Variants of a nanobody against the bacterial transcriptional regulator MraZ

Target sequence: MFLGEYHRTIDNKGRIFIPAKFREDLIKGIVVSKGFDEKCLFLFSKESWKRLEEKIMANKIAERSIQNFSRWFFSSASEESTDQQGRTRIPQNLIEYAGLKKDIVMVGVSDRAEIWAKELWQEYYRRADAQFMGDKDAFEQLRF

Starting nanobody: QVQLVESGGGLVQPGGSLRLSCAASGFIFVVSDMIWVRQAPGKGPEWIAYIGMLGGTLRDDSTKGRFTISRDNAKNTLYLQMTSLKPEDTALYYCARAANGVREIAYRGPGTQVTVSS

Modelled complex:
């Protein structure tokens, strides 16, 4: 289970430190993919990725929309590992997709982690707060 | 195009049970994070439960043990099983597709009314 918000930097080789709390779940491998609704990246354990793949393939794979999504999603996904210092490399095409700069935010979302450019995360967070203008307390309870 | 349609609400006595359903269309359900939210009259929205694309769940502590979120990806349907209902559970219940990070609701349905009264 991935929980929490962690501020990190990405180095000149595209590497980020994995939060210590995530490393046990990621020891057997990491899959990095494009996020859907926002310009961010998803980070899965290899086991979670396999389960997601199976769920997508089991569900109406003949539908054109699912086939188009699957090509887009799987073709850019990258299998990575952690080095001895607890870093993982993010491929350049995914860095560009998510607009990653030096400052990034990693966010646990139960089944996965997400990697955001800091500026885009702040913009997203502000927009999400606005959706609950009348009850910020209830929205704050959705924190992980 | 995107539709979320809730059903299963109604009038129920205290201590009773209801199962809410949410039929989803117009987006790829199997890769979507989903939530249930309720809104009582005169109050702001209250988050109830979250279920991720891989089936991981999060629940509000006040409803822990009484409400269970689940999904059926083959039917594109989200569920909320409610038990031990109390008058304070009276509200409009709606499902929503969460955006990344589950802090933003991308789409929501019109809701189904749950009324708990003697």
């Amino acid at each position: 289970m991935f929980l929490g918000e962690y501020h990190r930097t990405i180095d000149n080789k595209g590497r980020i430190f994995i939060p210590a709390k995530f490393r046990e779940d990621l020891i057997k491998g990491i899959v990095v993919s494009k996020g859907f609704d926002e310009k961010c990246l998803f980070l899965f354990s290899k086991e979670s990725w396999k389960r997601l793949e199976e769920k997508i393939m089991a569900n109406k794979i003949a539908e054109r929309s699912i086939q188009n999504f699957s090509r887009w999603f799987f073709s850019s996904a990258s299998e990575e590992s952690t080095d001895q210092q607890g870093r993982t490399r993010i491929p350049q095409n995914l860095i560009e997709y998510a607009g990653l700069k030096k400052d990034i935010v990693m966010v646990g979302v139960s089944d996965r982690a997400e990697i955001w450019a800091k500026e885009l995360w702040q913009e997203y967070y502000r927009r999400a707060d606005a959706q609950f203008m009348g009850d910020k307390d209830a929205f704050e309870q959705l924190r992980f | 195009q995107v539709q979320l349609v809730e059903s299963g609400g109604g009038l129920v006595q205290p201590g009773g049970s209801l199962r809410l359903s949410c039929a989803a269309s117009g987006f790829i359900f199997v890769v979507s994070d989903m939530i249930w939210v309720r809104q009582a009259p005169g109050k702001g929205p209250e988050w109830i439960a979250y279920i991720g694309m891989l089936g991981g769940t999060l629940r509000d502590d006040s409803t822990k043990g009484r409400f269970t979120i689940s999904r059926d990806n083959a039917k594109n349907t989200l569920y909320l099983q409610m038990t031990s209902l109390k008058p304070e559970d009276t509200a409009l219940y709606y499902c929503a597709r969460a955006a990344n990070g589950v802090r933003e609701i991308a789409y929501r349905g019109p809701g189904t009314q749950v009324t708990v009264s003697s």

The site on MraZ includes a hydrophobic patch (Phe36, Leu52, Ile56, Phe69), an acidic loop (Asp37, Glu38), the segment from Val109 to Trp116, and a helix bearing Tyr124 and Phe132. The nanobody, numbered sequentially like its target, starts with Val31 on the patch, Asp33 paired with target Arg112, and Arg97 paired with target Asp37. Its CDR3 lies against the helix. All structures and binding effects here are computed, not measured.

Each mutant is built on the running best, initially the starting nanobody, and compared with it. All mutations are in the nanobody.

1. Val31Trp + Met53Trp + Asn100Met is strongly disfavored by the calculation. Originally, Val31 and Met53 touch the hydrophobic patch, and Asn100 rests against target Phe42 and Trp116. Two tryptophans may be too bulky for the patch, but the mutant cannot be placed reliably, so its contacts are unknown.

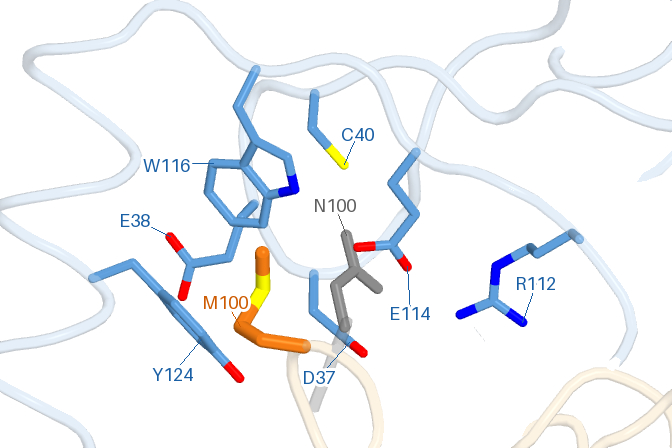
Asn100Met is overlaid on the earlier pose, with the old side chain gray, the new one orange, and target residues including Glu114, Trp116 and Tyr124 blue. Dashes in these pictures mark polar contacts in a single prediction; the description keeps to bonds found in a majority of the models.

2. With Asp33Leu + Leu58Phe, predicted affinity falls sharply. Leucine cannot replace the salt bridge from Asp33 to target Arg112, a plausible cause, although Leu58, which touches target Phe144, also changes. Again no dependable pose emerges.

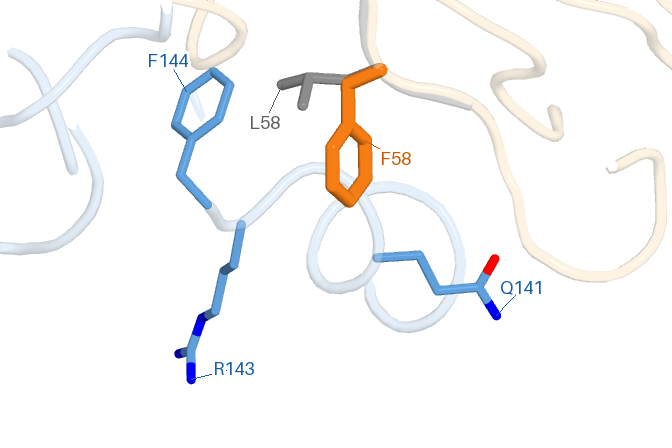
Leu58Phe is overlaid on the earlier pose near target Gln141, Arg143 and Phe144.

3. Gly56Ser + Glu104Arg + Ala106Leu raises predicted affinity and becomes the running best. Ser56 adds hydrogen bonds to target Ser110 and Asp111, and Leu106 reaches target Asp37, where alanine had no lasting contact. Arg104 trades a salt bridge with target Arg127 for one with target Glu38. Either charge at 104 has a like-charged neighbor, so the gain may come from the other two mutations.

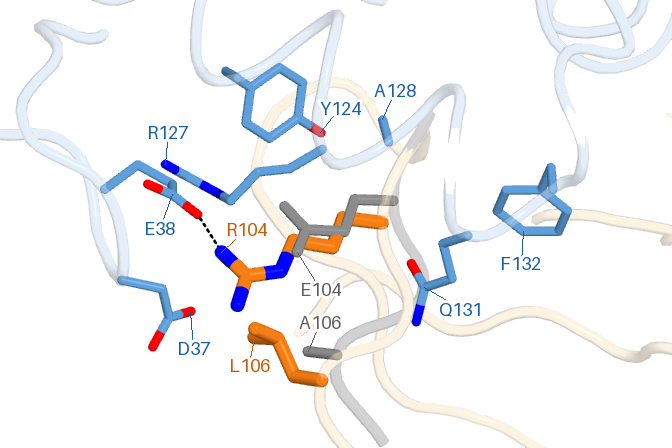
Glu104Arg and Ala106Leu appear with target Asp37, Glu38, Tyr124 and Arg127.

4. Val30Pro + Thr57Ile lowers predicted affinity. Val30 lies against target Lys55, Ile56 and Asn59, whereas proline only grazes two of them. Neither residue at 57 makes a persistent contact, which points to lost CDR1 packing as the likelier cost.

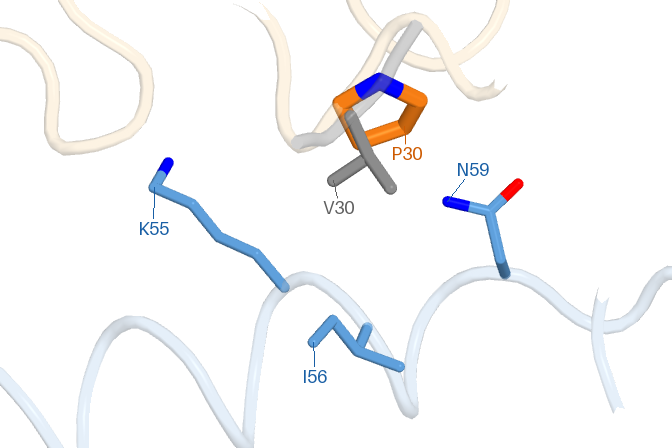
Val30Pro is shown beside target Lys55, Ile56 and Asn59.

5. The calculation disfavors Val31Leu + Ile105Tyr. Leu31 keeps target Ile56 and Phe69 but loses Phe36, suggesting that compact valine fits the patch better. Tyr105 retains the backbone hydrogen bond to target Gln131 and adds packing there.

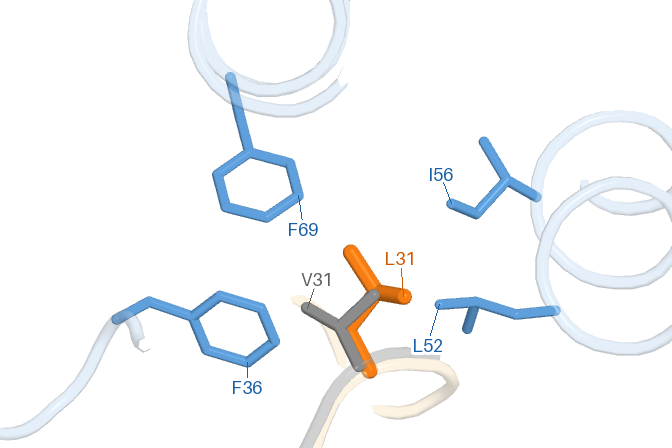
Val31Leu is shown among target Phe36, Leu52, Ile56 and Phe69.

6. Predicted affinity rises with Asn100Ser + Val102Pro, and both are carried forward. Asn100 only skims the target in the preceding design, while the smaller serine hydrogen-bonds to target Glu114 and makes a backbone hydrogen bond with Tyr124. These bonds may explain the gain, since position 102 has little contact before or after.

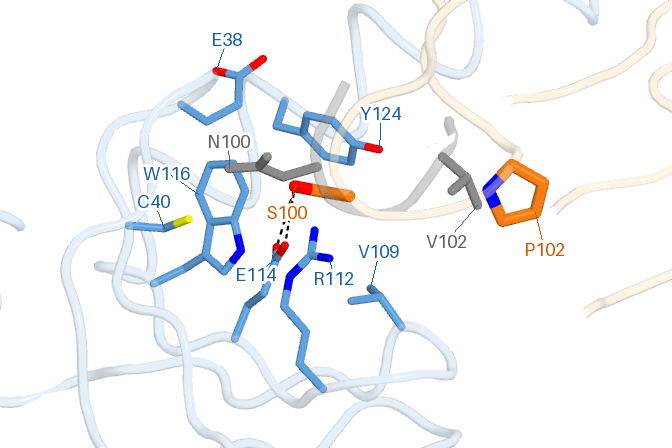
Asn100Ser and Val102Pro appear with target Glu114, Trp116 and Tyr124.

7. Ser100Asn + Arg104Glu has much lower predicted affinity. Asn100 touches target Glu38, Glu114 and Trp116 but lacks serine's hydrogen bonds. Glu104 regains target Arg127 as a partner while facing the like charge of target Glu38. The lost hydrogen bonds may matter in this version of the loop, but the two effects are not separated.

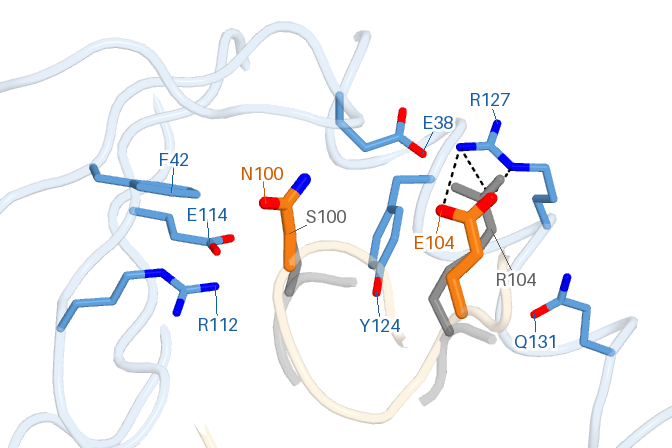
Ser100Asn and Arg104Glu appear with target Glu38, Glu114, Tyr124 and Arg127.

8. Ala98Leu + Pro102Gly + Arg104Glu is favored by the calculation and becomes the running best. Gly102 and Glu104 each gain a backbone hydrogen bond to target Tyr124, perhaps because glycine frees the loop to settle against the helix. Leu98, like alanine, only brushes target Asp37. Arg104Glu also occurs in the previous mutant, so it does not decide the outcome alone.

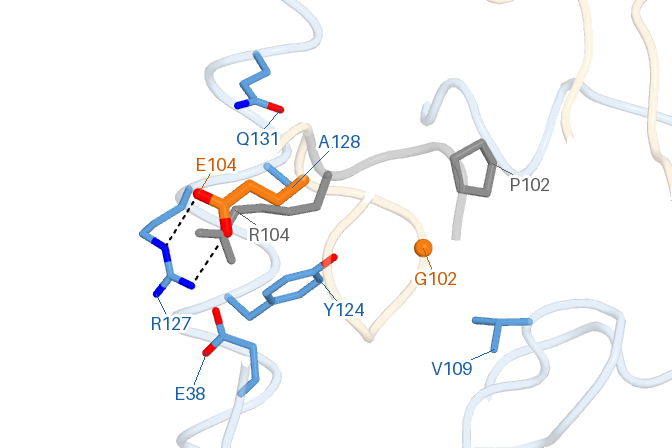
Arg104Glu and Pro102Gly are shown near target Glu38, Tyr124 and Arg127.

9. Predicted affinity falls steeply with Asp33Tyr + Thr57Trp + Glu104Asn. Tyr33 and Asn104 form new hydrogen bonds to the target backbone, but the salt bridges to target Arg112 and Arg127 disappear, and Trp57 finds no stable partner. Neutral contacts seem a poor exchange, particularly at 33, where both replacements occur in strongly disfavored mutants.

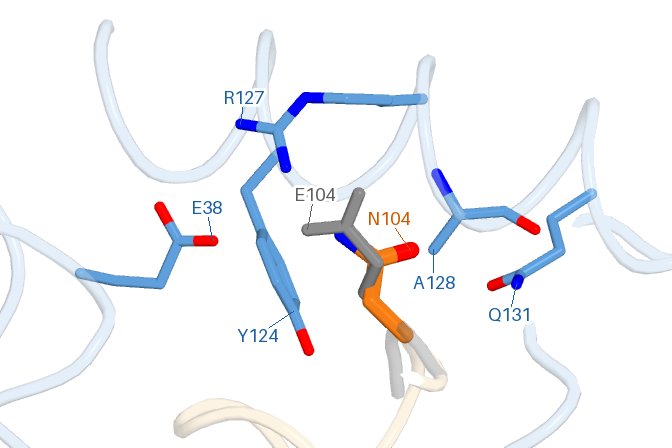
Glu104Asn is shown with target Tyr124, Arg127 and Ala128.

10. Leu58Phe + Ser100Asn + Glu104Leu leaves predicted affinity about the same, and the running best stands. Asn100 now hydrogen-bonds along the target backbone from Phe36 to Glu38. Leu104 gives up the salt bridge but lies along the helix, while Phe58 keeps target Met1 and shifts toward Ser110 and Phe144. Gains and losses may cancel.

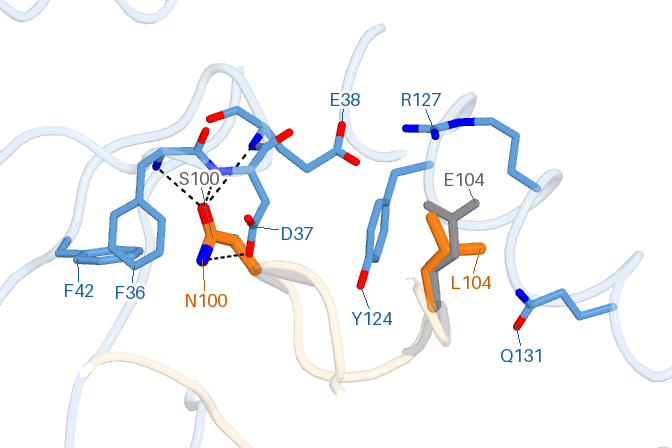
Ser100Asn and Glu104Leu appear with target Phe36, Asp37, Glu38 and Arg127.

11. The calculation strongly disfavors Val30Glu + Leu98Asp + Leu106Thr. Glu30 gains a salt bridge to target Lys60 but abandons valine's packing, and Thr106 loses target Asp37. Asp98 makes no sustained contact, and its charge may be unwelcome near the acidic loop.

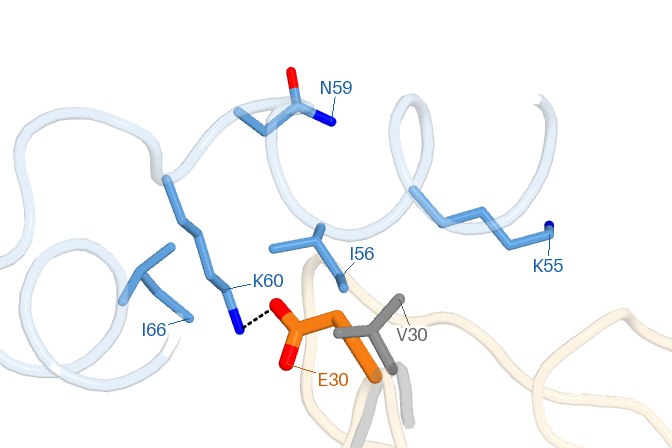
Val30Glu is shown near target Lys55, Ile56, Asn59 and Lys60.

12. For Val31Thr + Leu58Tyr + Arg103Gln, predicted affinity is lower. Gln103 loses arginine's salt bridges to target Asp137 and Glu140, and Tyr58 loses target Phe139, Leu142 and Arg143. Thr31 keeps valine's contacts but brings a hydroxyl into a hydrophobic patch. Any of the three could contribute.

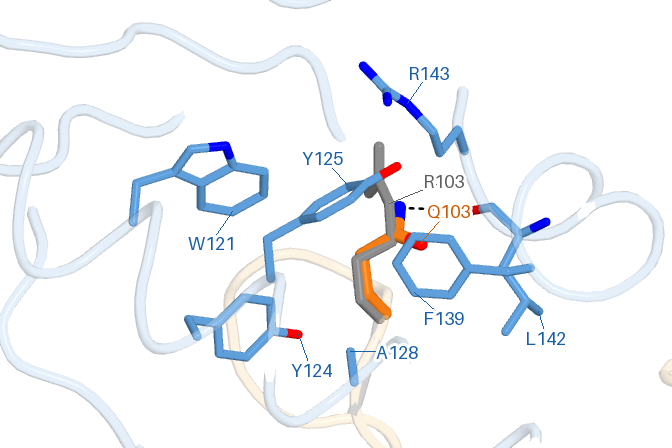
Arg103Gln appears with target Tyr124, Phe139 and Arg143.

13. Ser56Tyr + Ile105Val + Leu106Val is disfavored by the calculation. Tyr56 leans on target Met1 and Ser110 but forfeits serine's side-chain hydrogen bonds, and the shorter Val106 no longer reaches target Asp37. Val105 preserves the backbone bond to target Gln131, making it the least likely cause.

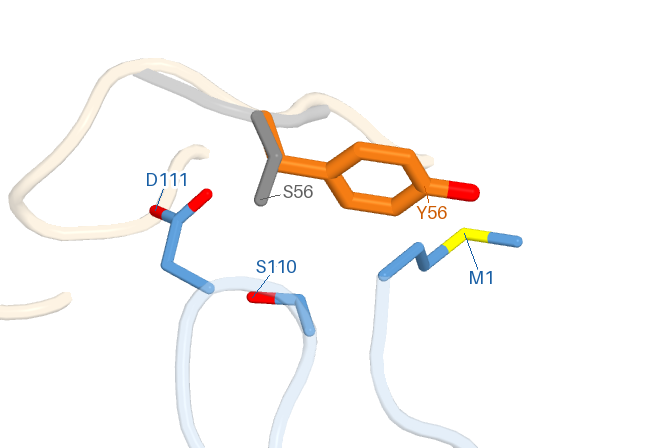
Ser56Tyr is shown beside target Met1, Ser110 and Asp111.

14. With Ala99Ser + Ser100Asn + Glu104Leu, predicted affinity is essentially unchanged, and the mutations are not kept. Ser99 hydrogen-bonds to target Glu38, and Asn100 again engages the acidic loop. The loss of salt bridges from position 104 to target Arg127 and from Arg103 to target Asp137 may offset these additions.

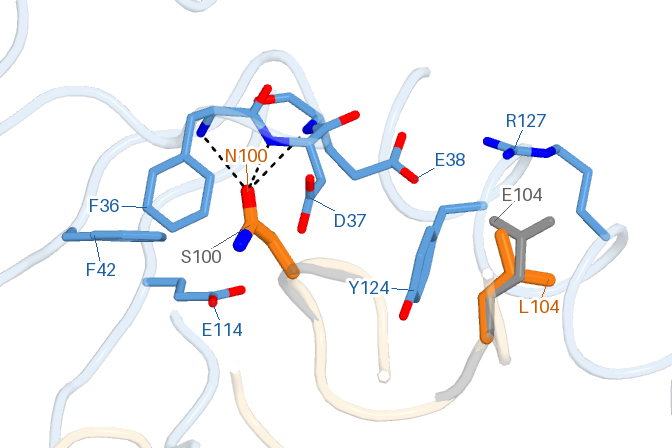
Ser100Asn and Glu104Leu are shown among target Asp37, Glu38, Tyr124 and Arg127.

15. Predicted affinity falls with Ser56Lys + Leu58Asn + Ile105Gln. Despite its complementary charge, Lys56 merely rests against target Asp111, without serine's hydrogen bonds. Asn58 bonds to the backbone of target Arg143 but loses target Met1, Phe139 and Leu142. Gln105 keeps its backbone bond, so the CDR2 mutations are the likelier cause.

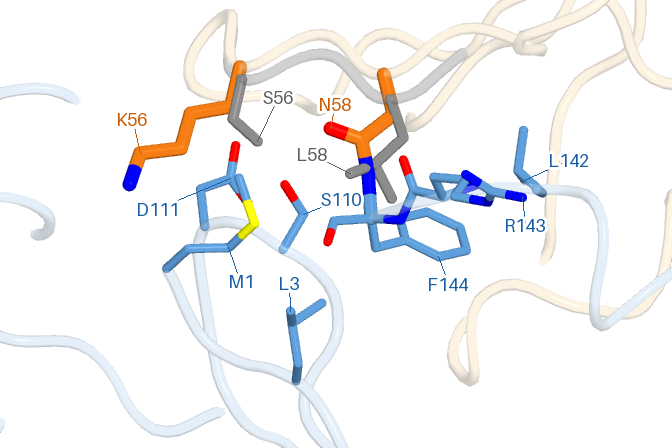
Leu58Asn and Ser56Lys appear with target Met1, Asp111, Leu142 and Arg143.

The best design overall is mutant 8, which differs from the start by Gly56Ser + Ala98Leu + Asn100Ser + Val102Gly + Ala106Leu. Its predicted affinity is much higher than the start's, and its interface is modelled with confidence.

Final nanobody: QVQLVESGGGLVQPGGSLRLSCAASGFIFVVSDMIWVRQAPGKGPEWIAYIGMLGSTLRDDSTKGRFTISRDNAKNTLYLQMTSLKPEDTALYYCARLASGGREILYRGPGTQVTVSS

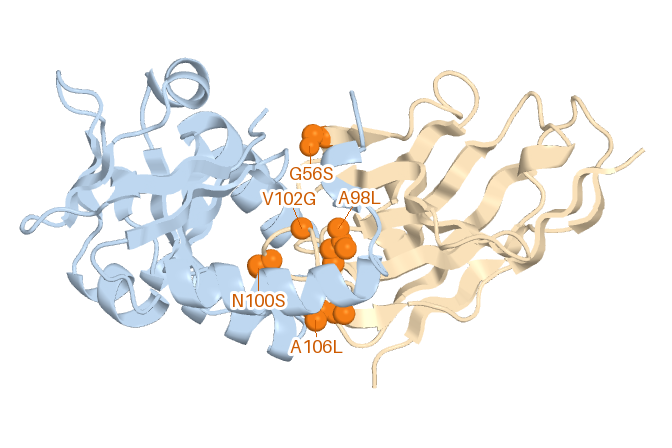
The final complex shows MraZ in pale blue and the nanobody in pale orange, with side chains that differ from the start as orange spheres.

Because the mutations come in groups, the preferences of single positions are inferred. For packing against MraZ, the predictions favor aliphatic side chains: Val30 and Val31 at the hydrophobic patch, Leu58 against target Phe139 and Leu142, and Leu106 reaching target Asp37. The nanobody's Trp47 and Leu54, never varied, add broad contacts. The favored charges are Asp33 opposite target Arg112 and Arg103 opposite target Asp137 and Glu140, alongside the unchanged Arg97.

For hydrogen bonding, the predictions favor small residues: Ser56 at target Ser110 and Asp111, and Ser100 and Gly102 near target Tyr124. Position 104 is more permissive, and in the final loop leucine there is tolerated together with Asn100. The predictions weigh against removing the charges at 33 and 103, enlarging 31 or 56, shortening 106, and giving up nonpolar packing at 30 or 58 for a new polar contact.